Engineer: The target is 3'(2'),5'-bisphosphate nucleotidase CysQ from Alphaproteobacteria.

Target sequence: MSRFDLQALNALAVAAGTEILRIYATDFAVITKGDESPVTLADQAAEAIILDGLKNLAPDVPVVAEEEAAAGRIPHTDGLFWLVDPLDGTKEFVSKNGEFTVNIALIENGVPVQGVVYAPALNEIFWGDADGAFKAVVTDGVVGETEAIRVRTAGDGVVAIGSRSHGGDETQAYLKRFAVKAFVAAGSSLKFCRLAEGAADIYPRMGRTMEWDTAAGDAVLRAAGGRVETLDGQPLGYGKRGRDGETDFANPHFVAFGDPAIS

Starting nanobody, numbered sequentially along the chain: QVQLQESGGGSVQAGGSLRLSCVASGSISSFIFLDWYRQAPGKQRELVAGINRLGITSYGDFVKGRFTISRDNAKNTVYLQMDSLKPEDTAVYYCAALRIDVTVGYVLYWGHGTQVTVSS

Here is the predicted structure of the unmutated complex.
């Protein structure tokens, strides 16, 4: 049984995404100046909404959130905590292509056991928990009918997915291991969701990410039957801190897989 | 540790039917989903059917309405009813189940497989 009601978490992600959309609709050229950029305003407003909602939902569960962490406010975590990225996909937000997401994840003993990914500009919400992985369309702030989603069998060749600003020779070199029949681009944590819904097969990430960028998408993907592994084949773990020479909550390079038969 | 045991495989003429069973050593109500996969010689393992905790089912495209997955929680068993069998359905069929384990995380358990052979 899931610890928390996903209906409550979905509503919280939608509330945050609604505030992001209000700012997204503005003329960025008019308000882009100094430390008050549109993306900064959207991040901070969405994070405040999520933190307040999580305080009400689970007052004893600590929250590690991107903007709070940047301000030096990281709580002690004891195996049960939230990871929050209120707006993943800054480039997508600035370019107005709609591929940015709200991310809320519950971590239990290093494992992302519940997650919500909401793309407010695309009207798509994804979630994963002990009941499986799901998606819905959000219309005027209302979550519509639930659709169960699962990873797919890749077949004769894999569809790789990555960021639009991919450019790492490492990513292309890694992909030579596979019969890649297509490469598709997507922004933010949506890449995990496209695997989870069976729209792509592999997502190699040979670049820096933080745990709050990946945890919610990872929860959705694992609940859909996929997996996220470090390059040495270990499951991606969460709550990484206190490691010599490593930034707290930073991820190693990883590969996300849909089809269980792909390695 | 969870153990999955398949049964019900065998040989059948094209157009025939088989019912596969997979019995779990523990309660199947705790799994996120239970699946049937198959693997023909020289081919990759592929999803045949799946059923989640809410009873929502999914099927591989090649099934085309010929197979039905179901579960009986009281018997800790998942079934695959296979009708209108074709020679290309010849494969080893595997039961698989996904669970969150409190110490190791998400674990996908596999059975040992049962052979299905469909002769023309």
């Amino acid at each position: 049984m899931s610890r928390f009601d996903l209906q409550a978490l979905n509503a919280l992600a939608v509330a945050a995404g609604t505030e992001i959309l209000r700012i997204y609709a503005t003329d960025f050229a008019v308000i882009t100046k100094g430390d008050e950029s549109p993306v900064t305003l959207a991040d901070q407003a969405a994070e405040a909404i999520i933190l307040d909602g999580l305080k009400n939902l689970a007052p004893d569960v600590p929250v590690v959130a991107e903007e709070e962490a940047a301000a030096g406010r990281i709580p002690h975590t004891d195996g049960l905590f939230w990871l929050v990225d209120p707006l993943d996909g800054t480039k997508e937000f600035v370019s107005k292509n709609g591929e940015f997401t709200v991310n809320i994840a519950l971590i239990e003993n290093g494992v992302p056991v519940q997650g919500v990914v909401y793309a407010p500009a695309l009207n798509e919400i994804f979630w994963g928990d002990a009941d499986g992985a799901f998606k819905a369309v959000v219309t005027d702030g209302v979550v519509g009918e639930t659709e169960a989603i699962r990873v797919r069998t890749a077949g004769d060749g894999v569809v790789a997915i990555g960021s639009r600003s991919h450019g790492g020779d490492e990513t292309q070199a890694y992909l030579k291991r596979f019969a890649v029949k297509a490469f598709v681009a997507a922004g933010s944590s949506l890449k995990f969701c496209r695997l989870a819904e069976g729209a792509a097969d592999i997502y190699p990430r040979m670049g820096r990410t933080m745990e709050w960028d990946t945890a919610a998408g990872d929860a959705v993907l694992r609940a859909a039957g996929g997996r996220v592994e470090t390059l040495d084949g270990q499951p991606l773990g969460y709550g990484k801190r206190g490691r010599d020479g490593e930034t707290d909550f930073a991820n190693p390079h990883f590969v996300a897989f849909g089809d269980p038969a792909i390695s | 540790q969870v153990q999955l045991q398949e049964s019900g495989g065998g040989s059948v003429q094209a157009g025939g039917s088989l019912r596969l069973s997979c019995v779990a050593s523990g309660s199947i109500s705790s799994f996120i989903f239970l699946d049937w996969y198959r693997q023909a010689p020289g081919k990759q393992r592929e999803l045949v059917a799946g059923i989640n905790r809410l009873g929502i089912t999914s099927y591989g495209d090649f099934v085309k309405g010929r197979f039905t997955i179901s579960r009986d929680n009281a018997k800790n068993t998942v079934y695959l009813q296979m009708d209108s069998l074709k020679p290309e359905d010849t494969a080893v069929y595997y039961c698989a189940a996904l669970r969150i384990d409190v110490t190791v995380g998400y674990v996908l358990y596999w059975g040992h497989g049962t052979q299905v052979t469909v002769s023309s």

Analyst: Every structure and effect on binding here is computed by a model, not measured.

Engineer: Step 1 pairs Y106F with L108Y in the binder's CDR3. What happens?

Analyst: Together they are predicted to stabilize the complex, and become the reference. Binder Tyr106 lay against target Val111 and Arg222 and hydrogen-bonded to the Pro112 backbone. Phe106 loses that bond and meets Val113, Asp129, Arg222 and Ala223. Binder Tyr108 keeps leucine's contact with target Pro260, adding Gly225 and a hydrogen bond to Arg150. Elsewhere, binder Ile100 reaches target Ala130, while binder Phe33 leaves Gly225. Neither mutation can be credited alone.

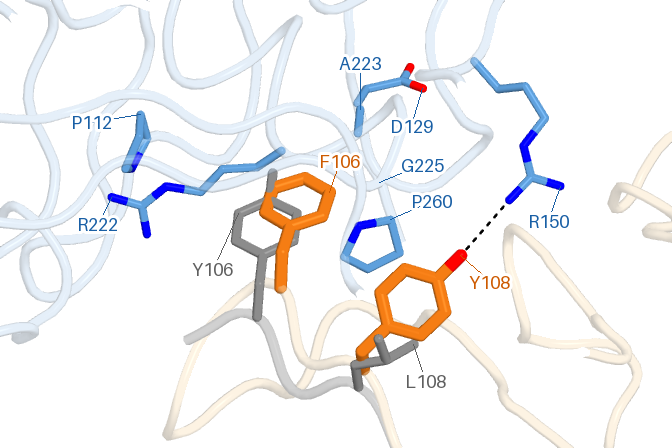
Y106F and L108Y near target Pro112, Arg150, Arg222 and Pro260, with old side chains gray, new ones orange and target residues blue. Throughout, dashed lines are the polar contacts of just the one model drawn; some don't hold up in repeat predictions, and the text doesn't count them.

Engineer: What about V107P, between those two?

Analyst: It is predicted to be helpful and joins the reference. Neither valine nor proline holds a lasting target contact here. However, binder Val102 gains target Glu108, while binder Ile100 loses Val113. Proline restricts the backbone, so it may favor a useful CDR3 shape.

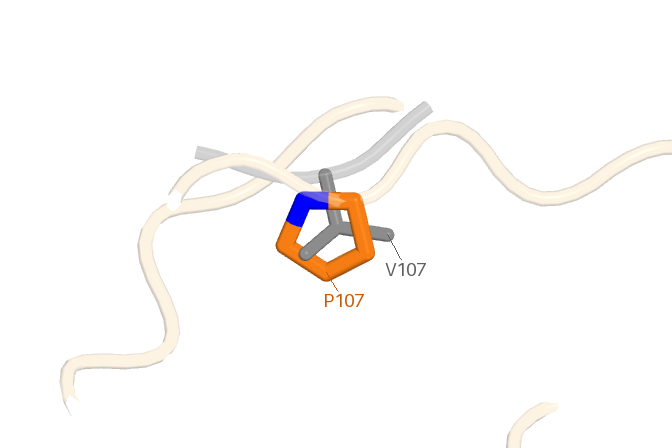
V107P, with no target residue near enough to be drawn.

Engineer: Step 3 is F33Y, in CDR1.

Analyst: The prediction is that it destabilizes the complex, so Phe33 stays. Like phenylalanine, tyrosine rests against target Arg150 and Ala224, and it adds a hydrogen bond to the Ile149 backbone. That bond may not repay the cost of fitting and burying a hydroxyl.

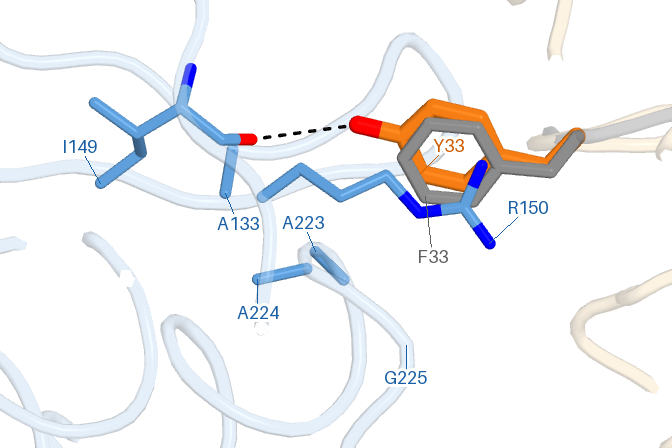
F33Y beside target Ile149, Arg150 and Ala224.

Engineer: How does S58G in CDR2 fare?

Analyst: It is predicted to be harmful and is dropped. Binder Ser58 only grazes target Arg150, and glycine keeps no regular contact. So small a loss explains little, though glycine might also loosen the backbone.

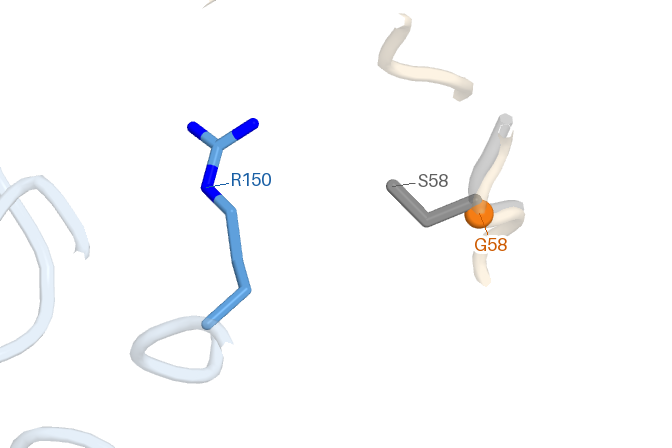
S58G near target Arg150.

Engineer: And V102M, in CDR3?

Analyst: Methionine is predicted to destabilize the complex, so the reference stands. It keeps valine's contact with target Glu108 and adds Val113. Binder Arg53 also gains target Ala130, and binder Ser58 a hydrogen bond to Arg150. These gains don't explain the outcome; perhaps a long, flexible side chain costs more to hold still.

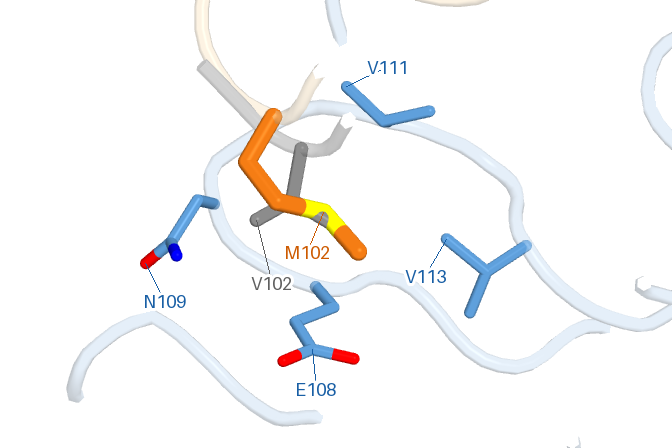
V102M beside target Glu108 and Val113.

Engineer: Step 6 puts L54W into CDR2.

Analyst: That is predicted to be very harmful and is discarded. Binder Leu54 sits against Phe134 on a target strand. With tryptophan, the model cannot place the nanobody reliably, leaving no new contacts to interpret. The large ring may not fit where leucine does.

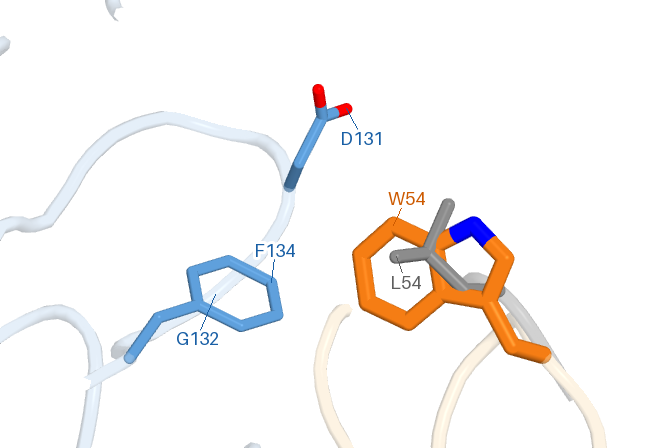
L54W near target Asp131, Gly132 and Phe134.

Engineer: What does N52R do in the same loop?

Analyst: It is predicted to destabilize the complex, and Asn52 remains. The asparagine just brushes target Ala148, whereas arginine leans on it and hydrogen-bonds to the Ile149 backbone. Binder Ile100 regains target Val113, but binder Leu54 loses Phe134. Accommodating arginine may pull CDR2 away from that hydrophobic contact.

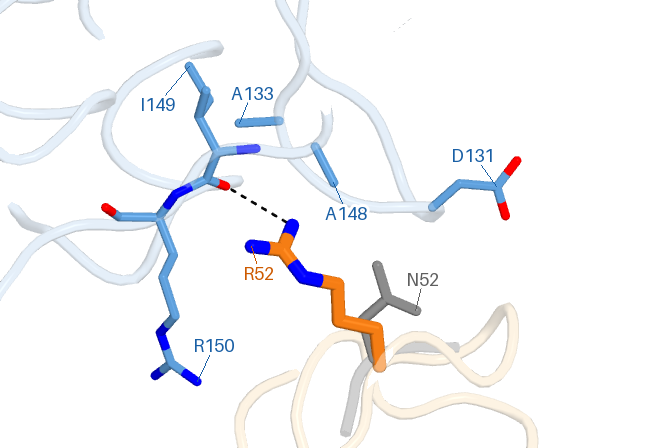
N52R near target Ala148, Ile149 and Arg150.

Engineer: Next is D35N, in CDR1.

Analyst: A large destabilization is predicted, so it is not kept. Binder Asp35 forms a salt bridge with target Arg150, and the asparagine variant has no dependable binding arrangement. Since the two side chains are nearly the same size, the negative charge is probably what matters.

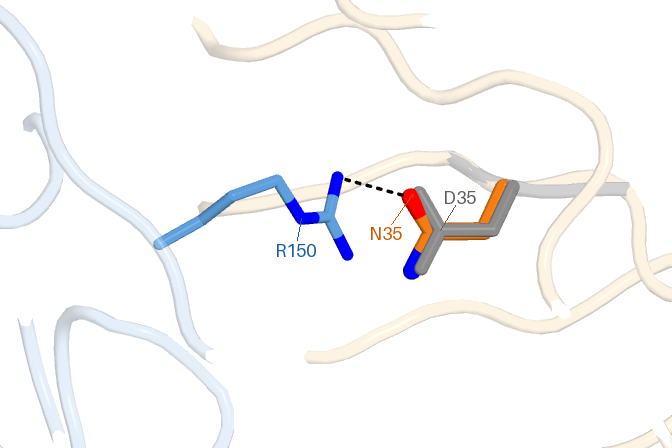
D35N beside target Arg150.

Engineer: And R53Q, in CDR2?

Analyst: Glutamine is predicted to be harmful, leaving the reference unchanged. Binder Arg53 makes a salt bridge with target Asp131, while the shorter, neutral glutamine only skims Ala130 and Asp131. Losing the charge pair is the likely cost.

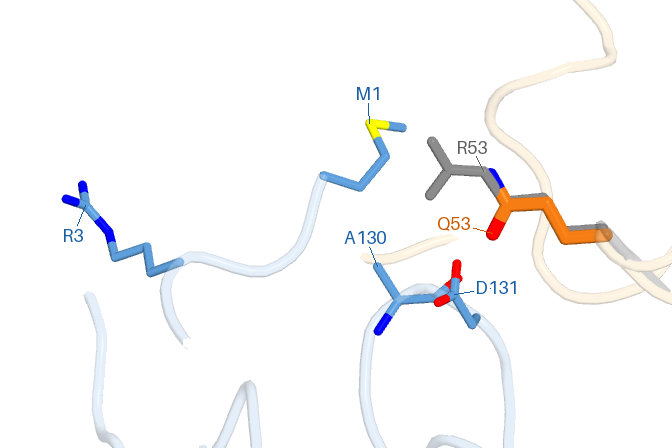
R53Q near target Ala130 and Asp131.

Engineer: Step 10 combines R53W and L54R.

Analyst: The pair is predicted to destabilize the complex greatly and is set aside. It replaces both the salt-bridge partner of target Asp131 and the leucine against target Phe134, and no trustworthy placement emerges. Moving the positive charge one position along apparently doesn't compensate, though the two effects can't be separated.

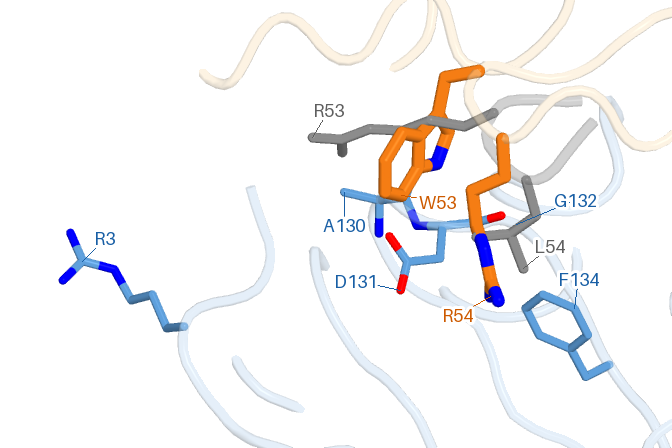
R53W and L54R near target Ala130, Asp131 and Phe134.

Engineer: What about I32V in CDR1 with Y108T in CDR3?

Analyst: Together they are predicted to be very harmful, and neither is retained. Binder Ile32 touches target Ala130, while binder Tyr108 lies against Gly225 and Pro260 and hydrogen-bonds to Arg150. With both shortened, the binding position becomes uncertain. Lost reach is a plausible cause, but either mutation could be responsible.

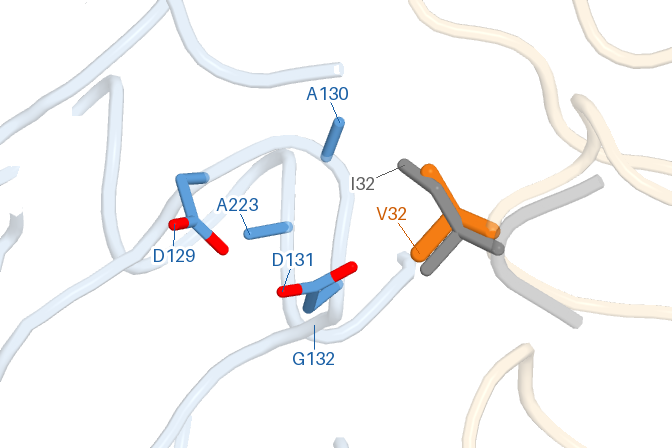
I32V near target Asp129, Ala130 and Ala223.

Engineer: Step 12 is F33L, in CDR1.

Analyst: Leucine is predicted to stabilize the complex greatly, giving a new reference. Binder Phe33 pressed against target Arg150 and Ala224, whereas Leu33 makes only light contact with Arg150, Ala223, Ala224 and Gly225. Binder Tyr37, in the framework, now hydrogen-bonds to Arg150. A smaller side chain may give that arginine room to settle, which also fits the poorer result with the larger Tyr33.

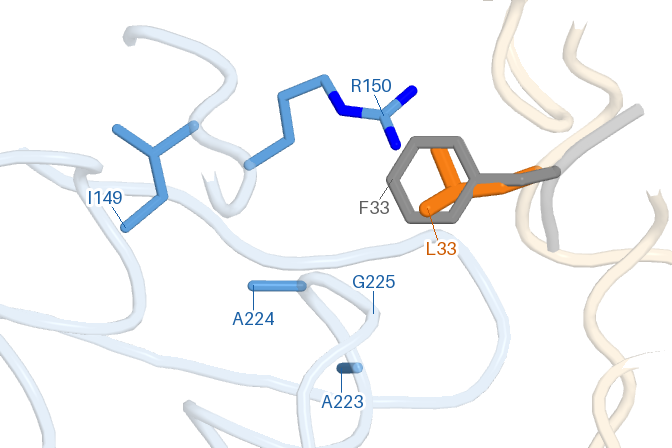
F33L beside target Arg150, Ala223, Ala224 and Gly225.

Engineer: How does V102Y in CDR3 compare with that reference?

Analyst: It is predicted to be very harmful, so Val102 stays. Tyrosine keeps the contact with target Glu108, adding Val113 and a backbone hydrogen bond to Asn109. As with methionine, extra contacts don't account for the result. The added bulk might strain the loop.

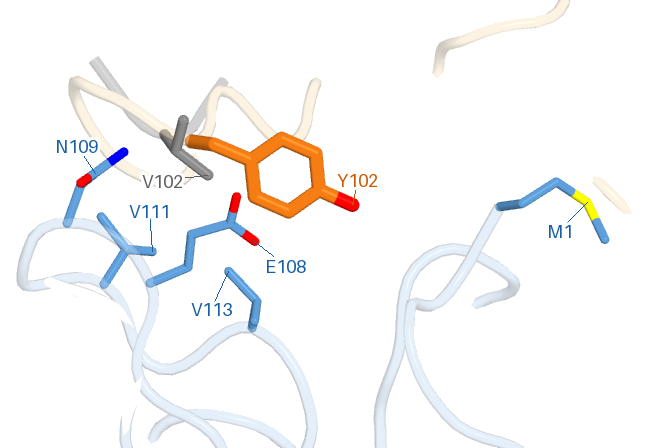
V102Y near target Glu108, Asn109 and Val113.

Engineer: And V102N?

Analyst: It too is predicted to destabilize the complex sharply and is dropped. Asparagine preserves valine's contact with target Glu108 and adds a hydrogen bond to it. Bulk alone therefore can't explain this position. All three replacements lack valine's compact, nonpolar, beta-branched shape, which may be what suits the loop.

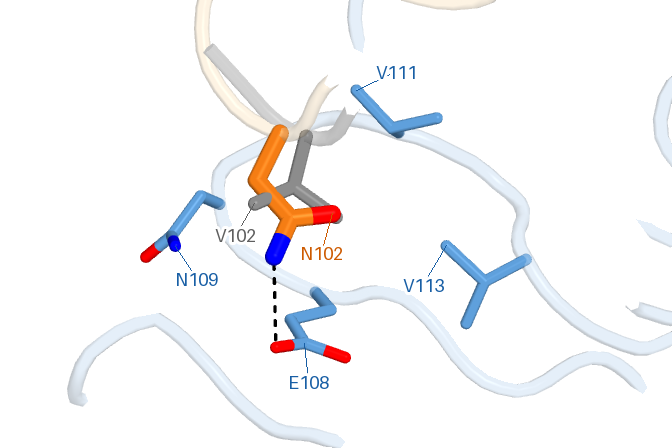
V102N beside target Glu108 and Asn109.

Engineer: Which design is best overall?

Analyst: The reference from step 12, carrying F33L, Y106F, V107P and L108Y. It is predicted to bind far better than the start, with a confidently modelled interface.

Its sequence is: QVQLQESGGGSVQAGGSLRLSCVASGSISSFILLDWYRQAPGKQRELVAGINRLGITSYGDFVKGRFTISRDNAKNTVYLQMDSLKPEDTAVYYCAALRIDVTVGFPYYWGHGTQVTVSS

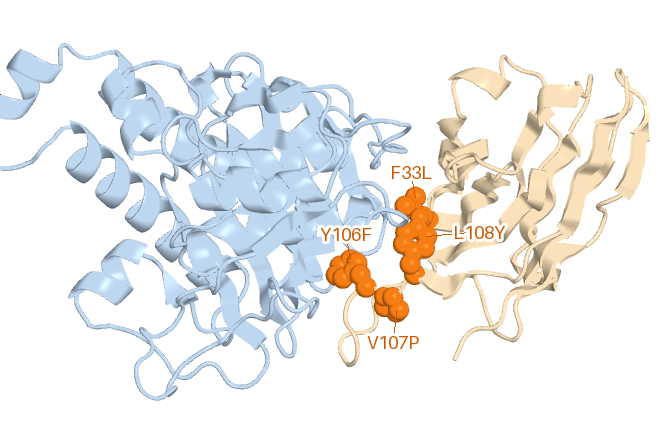
The final complex, with the target pale blue, the binder pale orange and side chains that differ from the start as orange spheres.

Engineer: What does this target want from a binder?

Analyst: The predictions favor complementary charges on two target loops: binder Asp35 against target Arg150, supported by a hydrogen bond from binder Tyr37, and binder Arg53 against target Asp131. Nearby, they prefer moderate hydrophobic side chains, with leucine at binder position 33 and binder Leu54 against target Phe134.

In CDR3, they favor a compact Val102 beside target Glu108 and a backbone-restricting Pro107. Binder Phe106 against target Val111 and Arg222, and binder Tyr108 against Gly225 and Pro260, are favored as a pair. The modelled interface also includes binder Ile32 and Ile100 at target Ala130, binder Ile56 at Ala148, and framework contacts with target Thr153, Pro260 and Ala261, though none of these is tested alone.

The predictions argue against neutralizing either salt bridge, enlarging binder positions 33, 52, 54 or 102, putting glycine at 58, or shortening 32 and 108 together. They also discourage chasing hydrogen bonds for their own sake, since Tyr33, Arg52, Tyr102 and Asn102 each add one to the target yet are predicted to weaken binding.